# Fitting a minibinder to a LuxR family response regulator

The starting design is a helical, 75-residue minibinder that rests two helices and a proline-rich loop against its target, a LuxR family DNA-binding response regulator from Enterococcus.

Target sequence: MNILIADDHAMVRNALAFFINAQPDMRVVGDAADGHEVFMKLERLPVDVVLMDISMPPGENGLLTTKRVKESYSKVKVIMLTMHDEESYVRESLSAHAEGFILKNANDEILLEGIRKVYGGSRYYAGYTENELSEIELSDGDPLYASLSKREKEILPLIALGYNNKDISERLFISVKTVEVHKANIRKKLNIDGYAGLLRYSLKHHLVDF

Starting binder: SSLDRVLRRPPEPPGLGEVLLREMARLRAEARAGRATPEVRELARAYRRLADFYLVRPAFAEVRRRVAEMAREIL

Modelled complex:
């Protein structure tokens, strides 16, 4: 399979190319530092899979580049690479019709598994099942909810159900201080400061039932 | 479901009674203004279930009664 690497850091591109080219079933056929170069390379090279960095400043976001690639090169598979595990990027990647989503800090085996699955016609969003992805796609599309991380989504319903920080920390096997950080992030991302607001939000969006 | 497992525990959130009274009063105002939407009714049912599940101690009897009364007006 022929791979294009899109990342604005030459050392990242070179390291990925070295690793991928060691695989008997893979070959890096080009690289790109921004979305413009991605299109220039797709016009000239036989690309099966693009490894697309979400952030390639200055310029358009890799999510927008992906939307444009999928519109113009519908047979080309796109895997998003990211530094962040926030579900907002997962939701935007799904909306852009990317076939994959992998953290840049994932181990090499996860990257290779993801490339092979996507090339084989499956979706590969690291840390997500197909059911979880379908649920995200079927949600009411609230962008504030989508901005929450996976851990924040686990904590939000527990807050709404009235668990205190100690209960949450014991249930999730994390420190109380870590719970406090996540709760502060939830309140900031949802723009909600009080328990009543978080309870109403959780009930409205069907995160909890009674 | 996961909610069933959580709802079986008896501890009430701090200040839940005050929160439920304020939330129910707001929903009642919506209903009185002719806006008893499906969302308003669903929230009223959820708040009633929360009160019935958590506010079981005698100190909460008046709060439970007022929540139930407002829920009946909305539903």
């Amino acid at each position: 399979m022929n791979i294009l690497i899109a990342d604005d850091h030459a050392m990242v591109r070179n390291a990925l190319a070295f690793f991928i080219n060691a695989q008997p079933d893979m070959r890096v056929v080009g690289d790109a530092a921004d979305g413009h170069e991605v299109f220039m390379k797709l016009e000239r090279l036989p690309v099966d899979v693009v490894l697309m960095d979400i952030s390639m400043p200055p310029g358009e976001n890799g999510l927008l580049t992906t939307k444009r690639v999928k519109e113009s090169y519908s047979k080309v598979k796109v895997i998003m690479l990211t530094m962040h595990d926030e579900e907002s990027y997962v939701r935007e990647s799904l909306s852009a019709h990317a076939e994959g989503f992998i953290l840049k800090n994932a181990n090499d085996e996860i990257l290779l598994e993801g490339i092979r699955k996507v090339y084989g016609g499956s979706r590969y969003y690291a840390g997500y099942t197909e059911n979880e992805l379908s649920e995200i796609e079927l949600s009411d599309g609230d962008p504030l909810y989508a901005s929450l991380s996976k851990r924040e989504k686990e904590i939000l319903p527990l807050i709404a159900l009235g668990y205190n920080n100690k209960d949450i920390s014991e249930r999730l096997f994390i420190s109380v201080k870590t719970v406090e950080v996540h709760k502060a992030n939830i309140r900031k991302k949802l723009n909600i400061d009080g328990y009543a607001g978080l309870l109403r939000y959780s009930l409205k969006h069907h995160l909890v039932d009674f | 479901s996961s909610l069933d497992r959580v709802l079986r525990r008896p501890p009430e959130p701090p200040g839940l009674g005050e929160v439920l009274l304020r939330e129910m009063a707001r929903l009642r105002a919506e209903a009185r203004a002719g806006r008893a939407t499906p969302e308003v009714r669903e929230l009223a049912r959820a708040y009633r279930r929360l009160a019935d599940f958590y506010l079981v101690r005698p100190a909460f009897a008046e709060v439970r009664r007022r929540v139930a009364e407002m829920a009946r007006e909305i539903l």

The binder's third helix lays Ala46, Tyr47 and Leu50 across a hydrophobic patch formed by target Leu199, Leu203 and Phe210. From the second helix, Glu23 makes a salt bridge with target Arg200. All structures here are modeled, and every verdict on binding is a prediction from them, not a measurement. Each variant is built from and compared with the incumbent, the best design so far.

## Along the third helix

Changing binder Arg9 to Ala and Leu50 to Glu is predicted to diminish binding. Arg9 has no stable partner, but Leu50 lies against target Leu199 and Phe210, and the variant cannot be placed reliably. The likely problem is the cost of burying a carboxylate among nonpolar side chains.

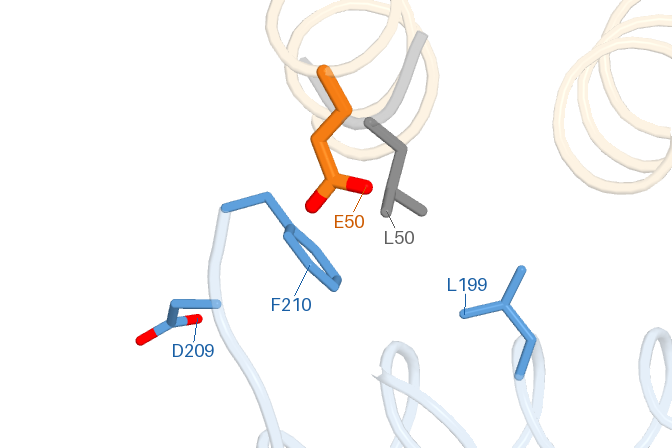
Leu50 to Glu, overlaid on the earlier pose, with the old side chain gray, the new one orange, and target Leu199, Asp209 and Phe210 blue. Here and below, any dashes link polar atoms that lie close in one sampled model; a bond that most other predictions lack is treated as absent in the text.

A variant with Leu3 to Val and Glu39 to Lys ranks lower. Leu3 makes no lasting contact, while Glu39 rests on target Lys204. Setting one lysine beside another may cause repulsion, though there is no dependable pose to confirm it.

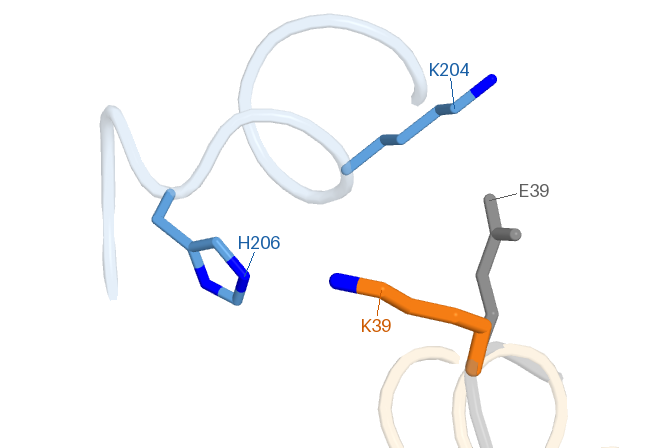
Glu39 to Lys, overlaid on the earlier pose near target Lys204 and His206.

Together, Val19 to Ile, Leu50 to Ala and Tyr54 to Trp are predicted to boost binding greatly. The longer Ile19 reaches target Tyr195 as well as Ala196. Ala50 lets go of target Leu199 but keeps Phe210, and Trp54 trades tyrosine's hydrogen bond to the target's Leu161 backbone for packing against Phe210. Binder Arg8 also gains a backbone hydrogen bond to target Tyr163.

Positions 50 and 54 are one helical turn apart, so the small alanine may make room for the broad indole ring, although no change can be credited alone. All three carry forward.

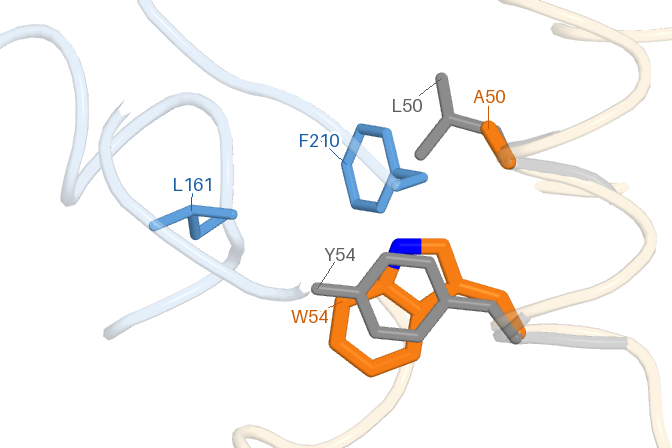
Tyr54 to Trp and Leu50 to Ala beside target Leu161 and Phe210, with the old binder overlaid on the new pose.

With Arg5 to Lys, Glu42 to Asp and Arg49 to Gln, predicted binding is essentially unchanged, and the incumbent stays. Position 5 leaves target Phe173 and only grazes Glu170. Position 42, previously brushing target Ser88 and His206, now sits near the similarly charged Glu86. Gln49 leans on target Phe210 as arginine does, suggesting that this contact needs no positive charge.

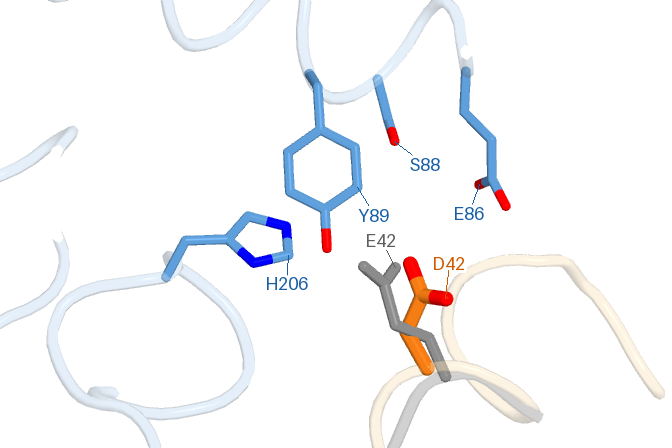
Glu42 to Asp among target Glu86, Ser88, Tyr89 and His206.

Combining Arg26 to Met, Arg49 to Gly and Phe53 to Glu ranks far lower, and no convincing pose emerges. Methionine removes a positive charge near target Arg200, which seems harmless. However, glycine deletes a side chain lying on target Phe210 and can loosen a helix, while glutamate replaces a ring covering target Pro58 and Phe210. Lost hydrophobic cover is a plausible cause.

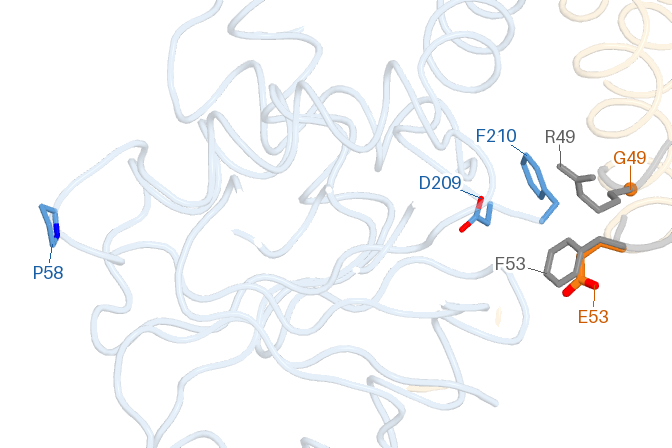
Arg49 to Gly and Phe53 to Glu near target Pro58, Asp209 and Phe210.

## The first helix and the interface rim

Val6 to Glu plus Arg8 to Met leaves the ranking about level, so neither is kept. Position 6 loses a faint contact with target His36. Met8 merely brushes target Tyr163, where Arg8 makes its backbone hydrogen bond, so that bond appears dispensable here.

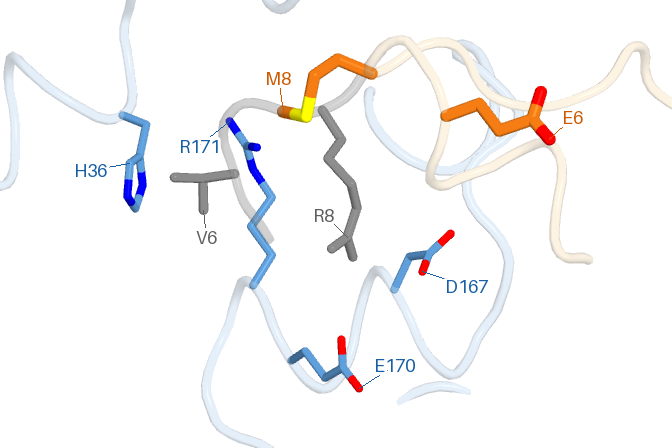
Arg8 to Met and Val6 to Glu with target His36, Asp167, Glu170 and Arg171.

Changing Arg5 to Met and Arg26 to Tyr makes little difference to predicted binding, and the incumbent holds. Neither new side chain engages the target consistently. Moving a positive charge away from target Arg200 may be offset by losses, since position 5 leaves target Phe173 and binder Glu39 gives up its packing and salt bridge with target Lys204.

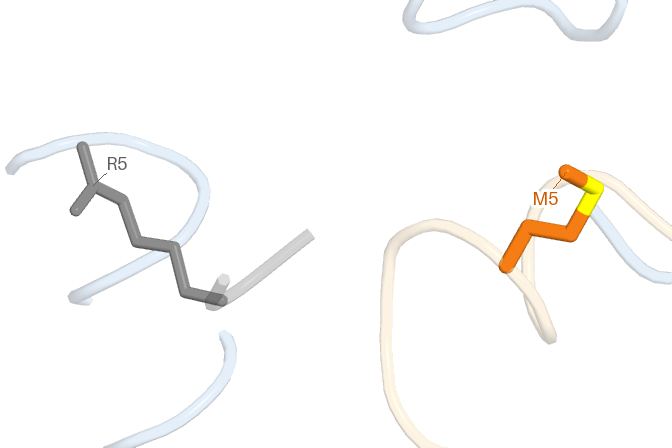
Arg5 to Met, with the old binder overlaid on the new pose and no target residue close enough to draw.

## Around target Leu199 and Leu203

Predicted binding is sharply reduced by Leu43 to Gly with Arg49 to Leu. In the incumbent, Leu43 sits on target Leu203 and Arg49 on Phe210, whereas the variant's placement is uncertain. Glycine is the stronger suspect because it sacrifices both packing and helix stability, but Leu49 may contribute.

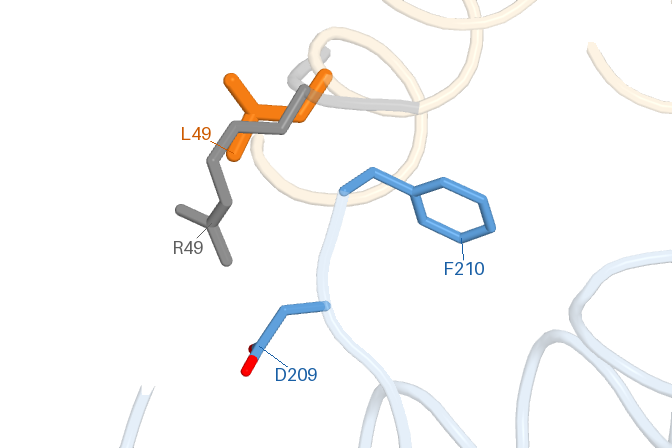
Arg49 to Leu beside target Asp209 and Phe210.

The pairing of Leu20 to Ala and Tyr47 to Trp ranks lower. Trp47 retains tyrosine's contacts with target Leu199 and Leu203 and adds Arg200. Meanwhile, position 20 loses its light touch on target Leu199, and binder Glu39 stops packing against target Lys204. The larger ring may shift the helix, or alanine may weaken the binder's own core.

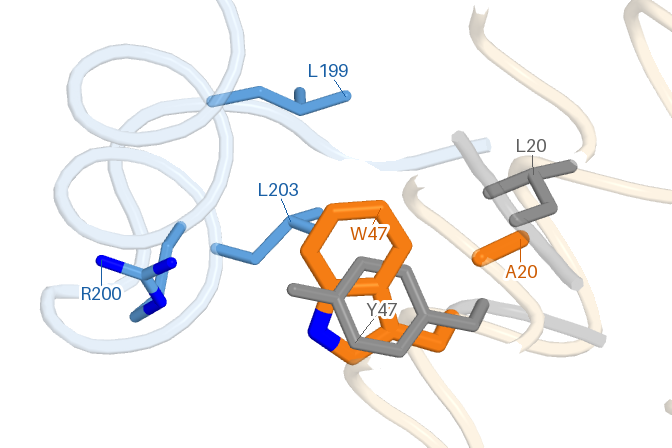
Tyr47 to Trp and Leu20 to Ala near target Leu199, Arg200 and Leu203.

Val6 to Glu with Leu20 to Met ranks alongside the incumbent and is not adopted. Position 6 swaps a glancing contact with target His36 for one with Arg171, and Met20 skims target Leu199 just as leucine does. Binder Glu23 and Tyr47 gain packing against target Arg200, without evident benefit.

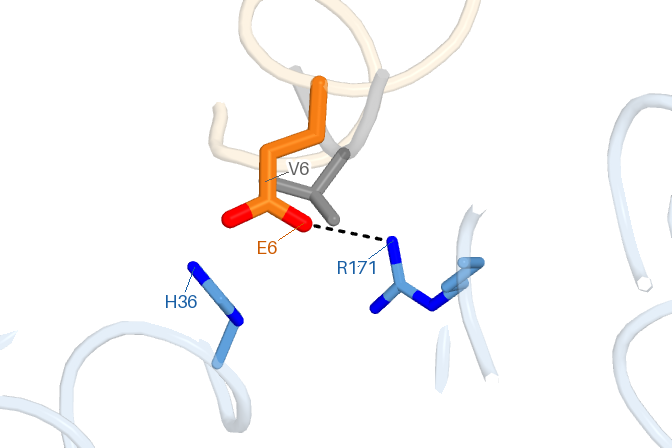
Val6 to Glu with target His36 and Arg171.

## The proline-rich loop and the helices beside it

Changing Pro10 to Tyr and Phe53 to Arg is predicted to diminish binding severely, leaving no trustworthy pose. Pro10 normally fits against target Gly162 and Tyr163, and Phe53 against Pro58 and Phe210. The variant removes a proline that probably stiffens the loop and puts a charge on a nonpolar surface, and either could be responsible.

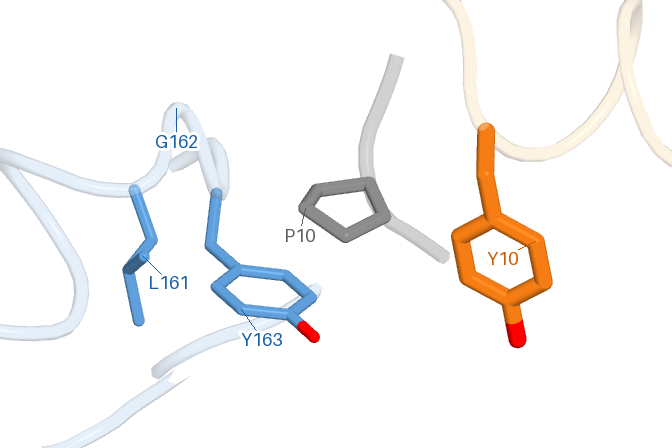
Pro10 to Tyr, overlaid on the earlier pose by target Leu161, Gly162 and Tyr163.

Predicted binding is improved by Leu16 to Val and Val56 to Thr, and both join the incumbent. Position 16 gives up marginal contacts with target Tyr195 and Leu199, while position 56 has no regular partner before or after, so their own contacts do not explain the gain. It may be indirect: binder Pro10 now meets target Leu161, and Trp54 reaches target Leu199.

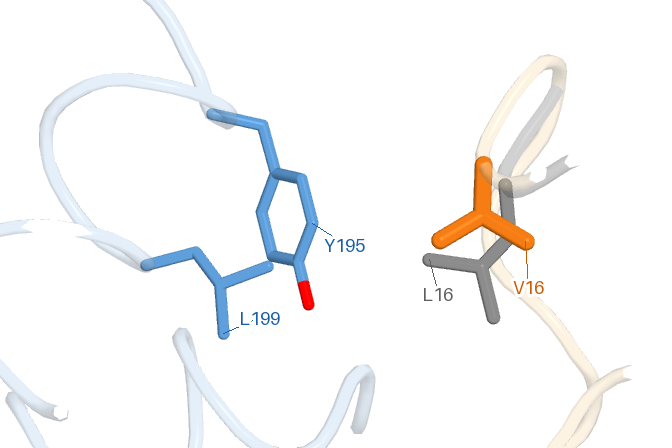
Leu16 to Val near target Tyr195 and Leu199.

The variant carrying Arg26 to Gln and Phe60 to Glu ranks higher and becomes the incumbent. Neither new residue holds a target contact, nor does the old Phe60, but glutamine removes the positive charge beside target Arg200. Binder Pro10 gains target Pro58, and Pro11 settles on target Gly162 and Tyr163, while Arg49 loses a hydrogen bond to the target's Phe210 backbone.

Reduced repulsion may help. Still, the Met26 and Tyr26 variants remove the same charge without a gain, so the replacement or its accompanying changes seem to matter too.

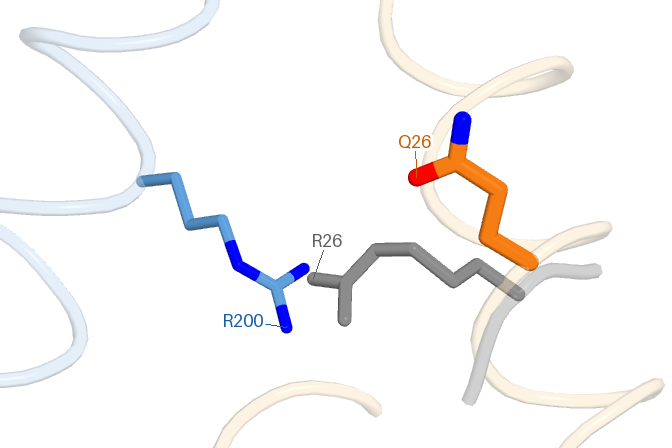
Arg26 to Gln beside target Arg200.

Pro10 to Tyr, Glu42 to Arg and Trp54 to Tyr together rank much lower. Tyr10 keeps proline's partners, target Pro58, Leu161 and Tyr163, yet binder Arg8 loses its backbone hydrogen bond and Pro11 leaves target Gly162. Arg42 moves from target Glu86 and Ser88 to lie against Lys204 and His206, hydrogen bonding to the Leu203 and Lys204 backbone.

Tyr54 keeps target Phe210 and regains its bond to the Leu161 backbone, but forfeits tryptophan's packing on Leu161 and Leu199. The new hydrogen bonds apparently cannot offset thinner packing and a disturbed loop.

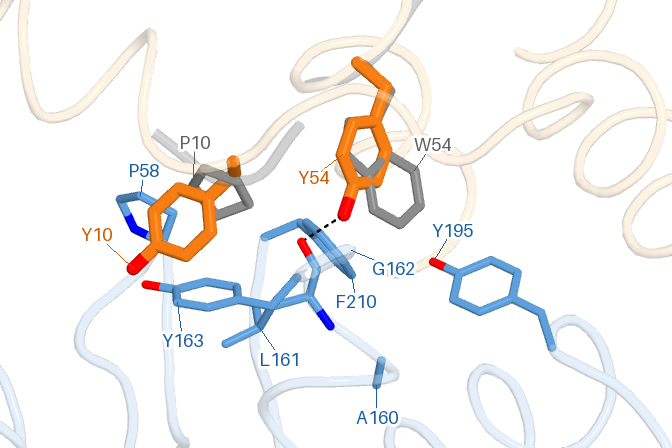
Trp54 to Tyr and Pro10 to Tyr amid target residues including Pro58, Leu161, Tyr163 and Phe210.

## Beside target Lys204

Changing Glu39 to Arg and Leu43 to Val reduces predicted binding. Arg39 still lies against target Lys204, but a hydrogen bond to its backbone replaces the salt bridge. The shorter Val43 keeps target Lys204 and loses Leu203, while binder Glu42 gains a hydrogen bond to target His206. Lost charge pairing, lost packing or both probably account for the drop.

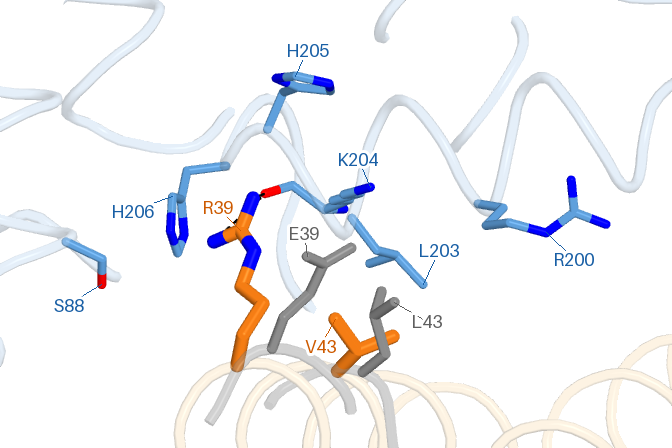
Glu39 to Arg and Leu43 to Val near target Leu203, Lys204 and His206.

## What this target wants

The best design overall ranks far above the start and has a confidently modeled interface. It carries Val19 to Ile, Leu50 to Ala, Tyr54 to Trp, Leu16 to Val, Val56 to Thr, Arg26 to Gln and Phe60 to Glu.

Final binder: SSLDRVLRRPPEPPGVGEILLREMAQLRAEARAGRATPEVRELARAYRRAADFWLTRPAEAEVRRRVAEMAREIL

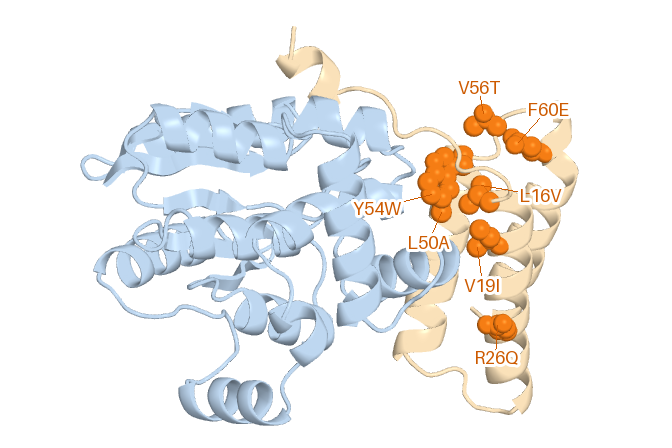
The final complex, with the target pale blue, the binder pale orange, and side chains that differ from the start as orange spheres.

Because the changes come in groups, preferences at single positions are inferences. The predictions favor hydrophobic cover over target Leu161, Leu199, Leu203 and Phe210, supplied by binder Leu43 and the aromatic Tyr47, Phe53 and Trp54, with small alanines at 46 and 50. They also favor a branched Ile19 against target Tyr195 and Ala196, and loop prolines at 10, 11 and 13 along target Leu161 to Tyr163 and Tyr195.

At the rim, the favored binder sets acidic Glu23 and Glu39 opposite target Arg200 and Lys204, with neutral Gln at 26 and either Arg or Gln at 49. The predictions argue against charge at 50 or 53, a positive residue at 39, a shorter side chain at 43, glycine in the third helix, tryptophan at 47 and tyrosine at 10.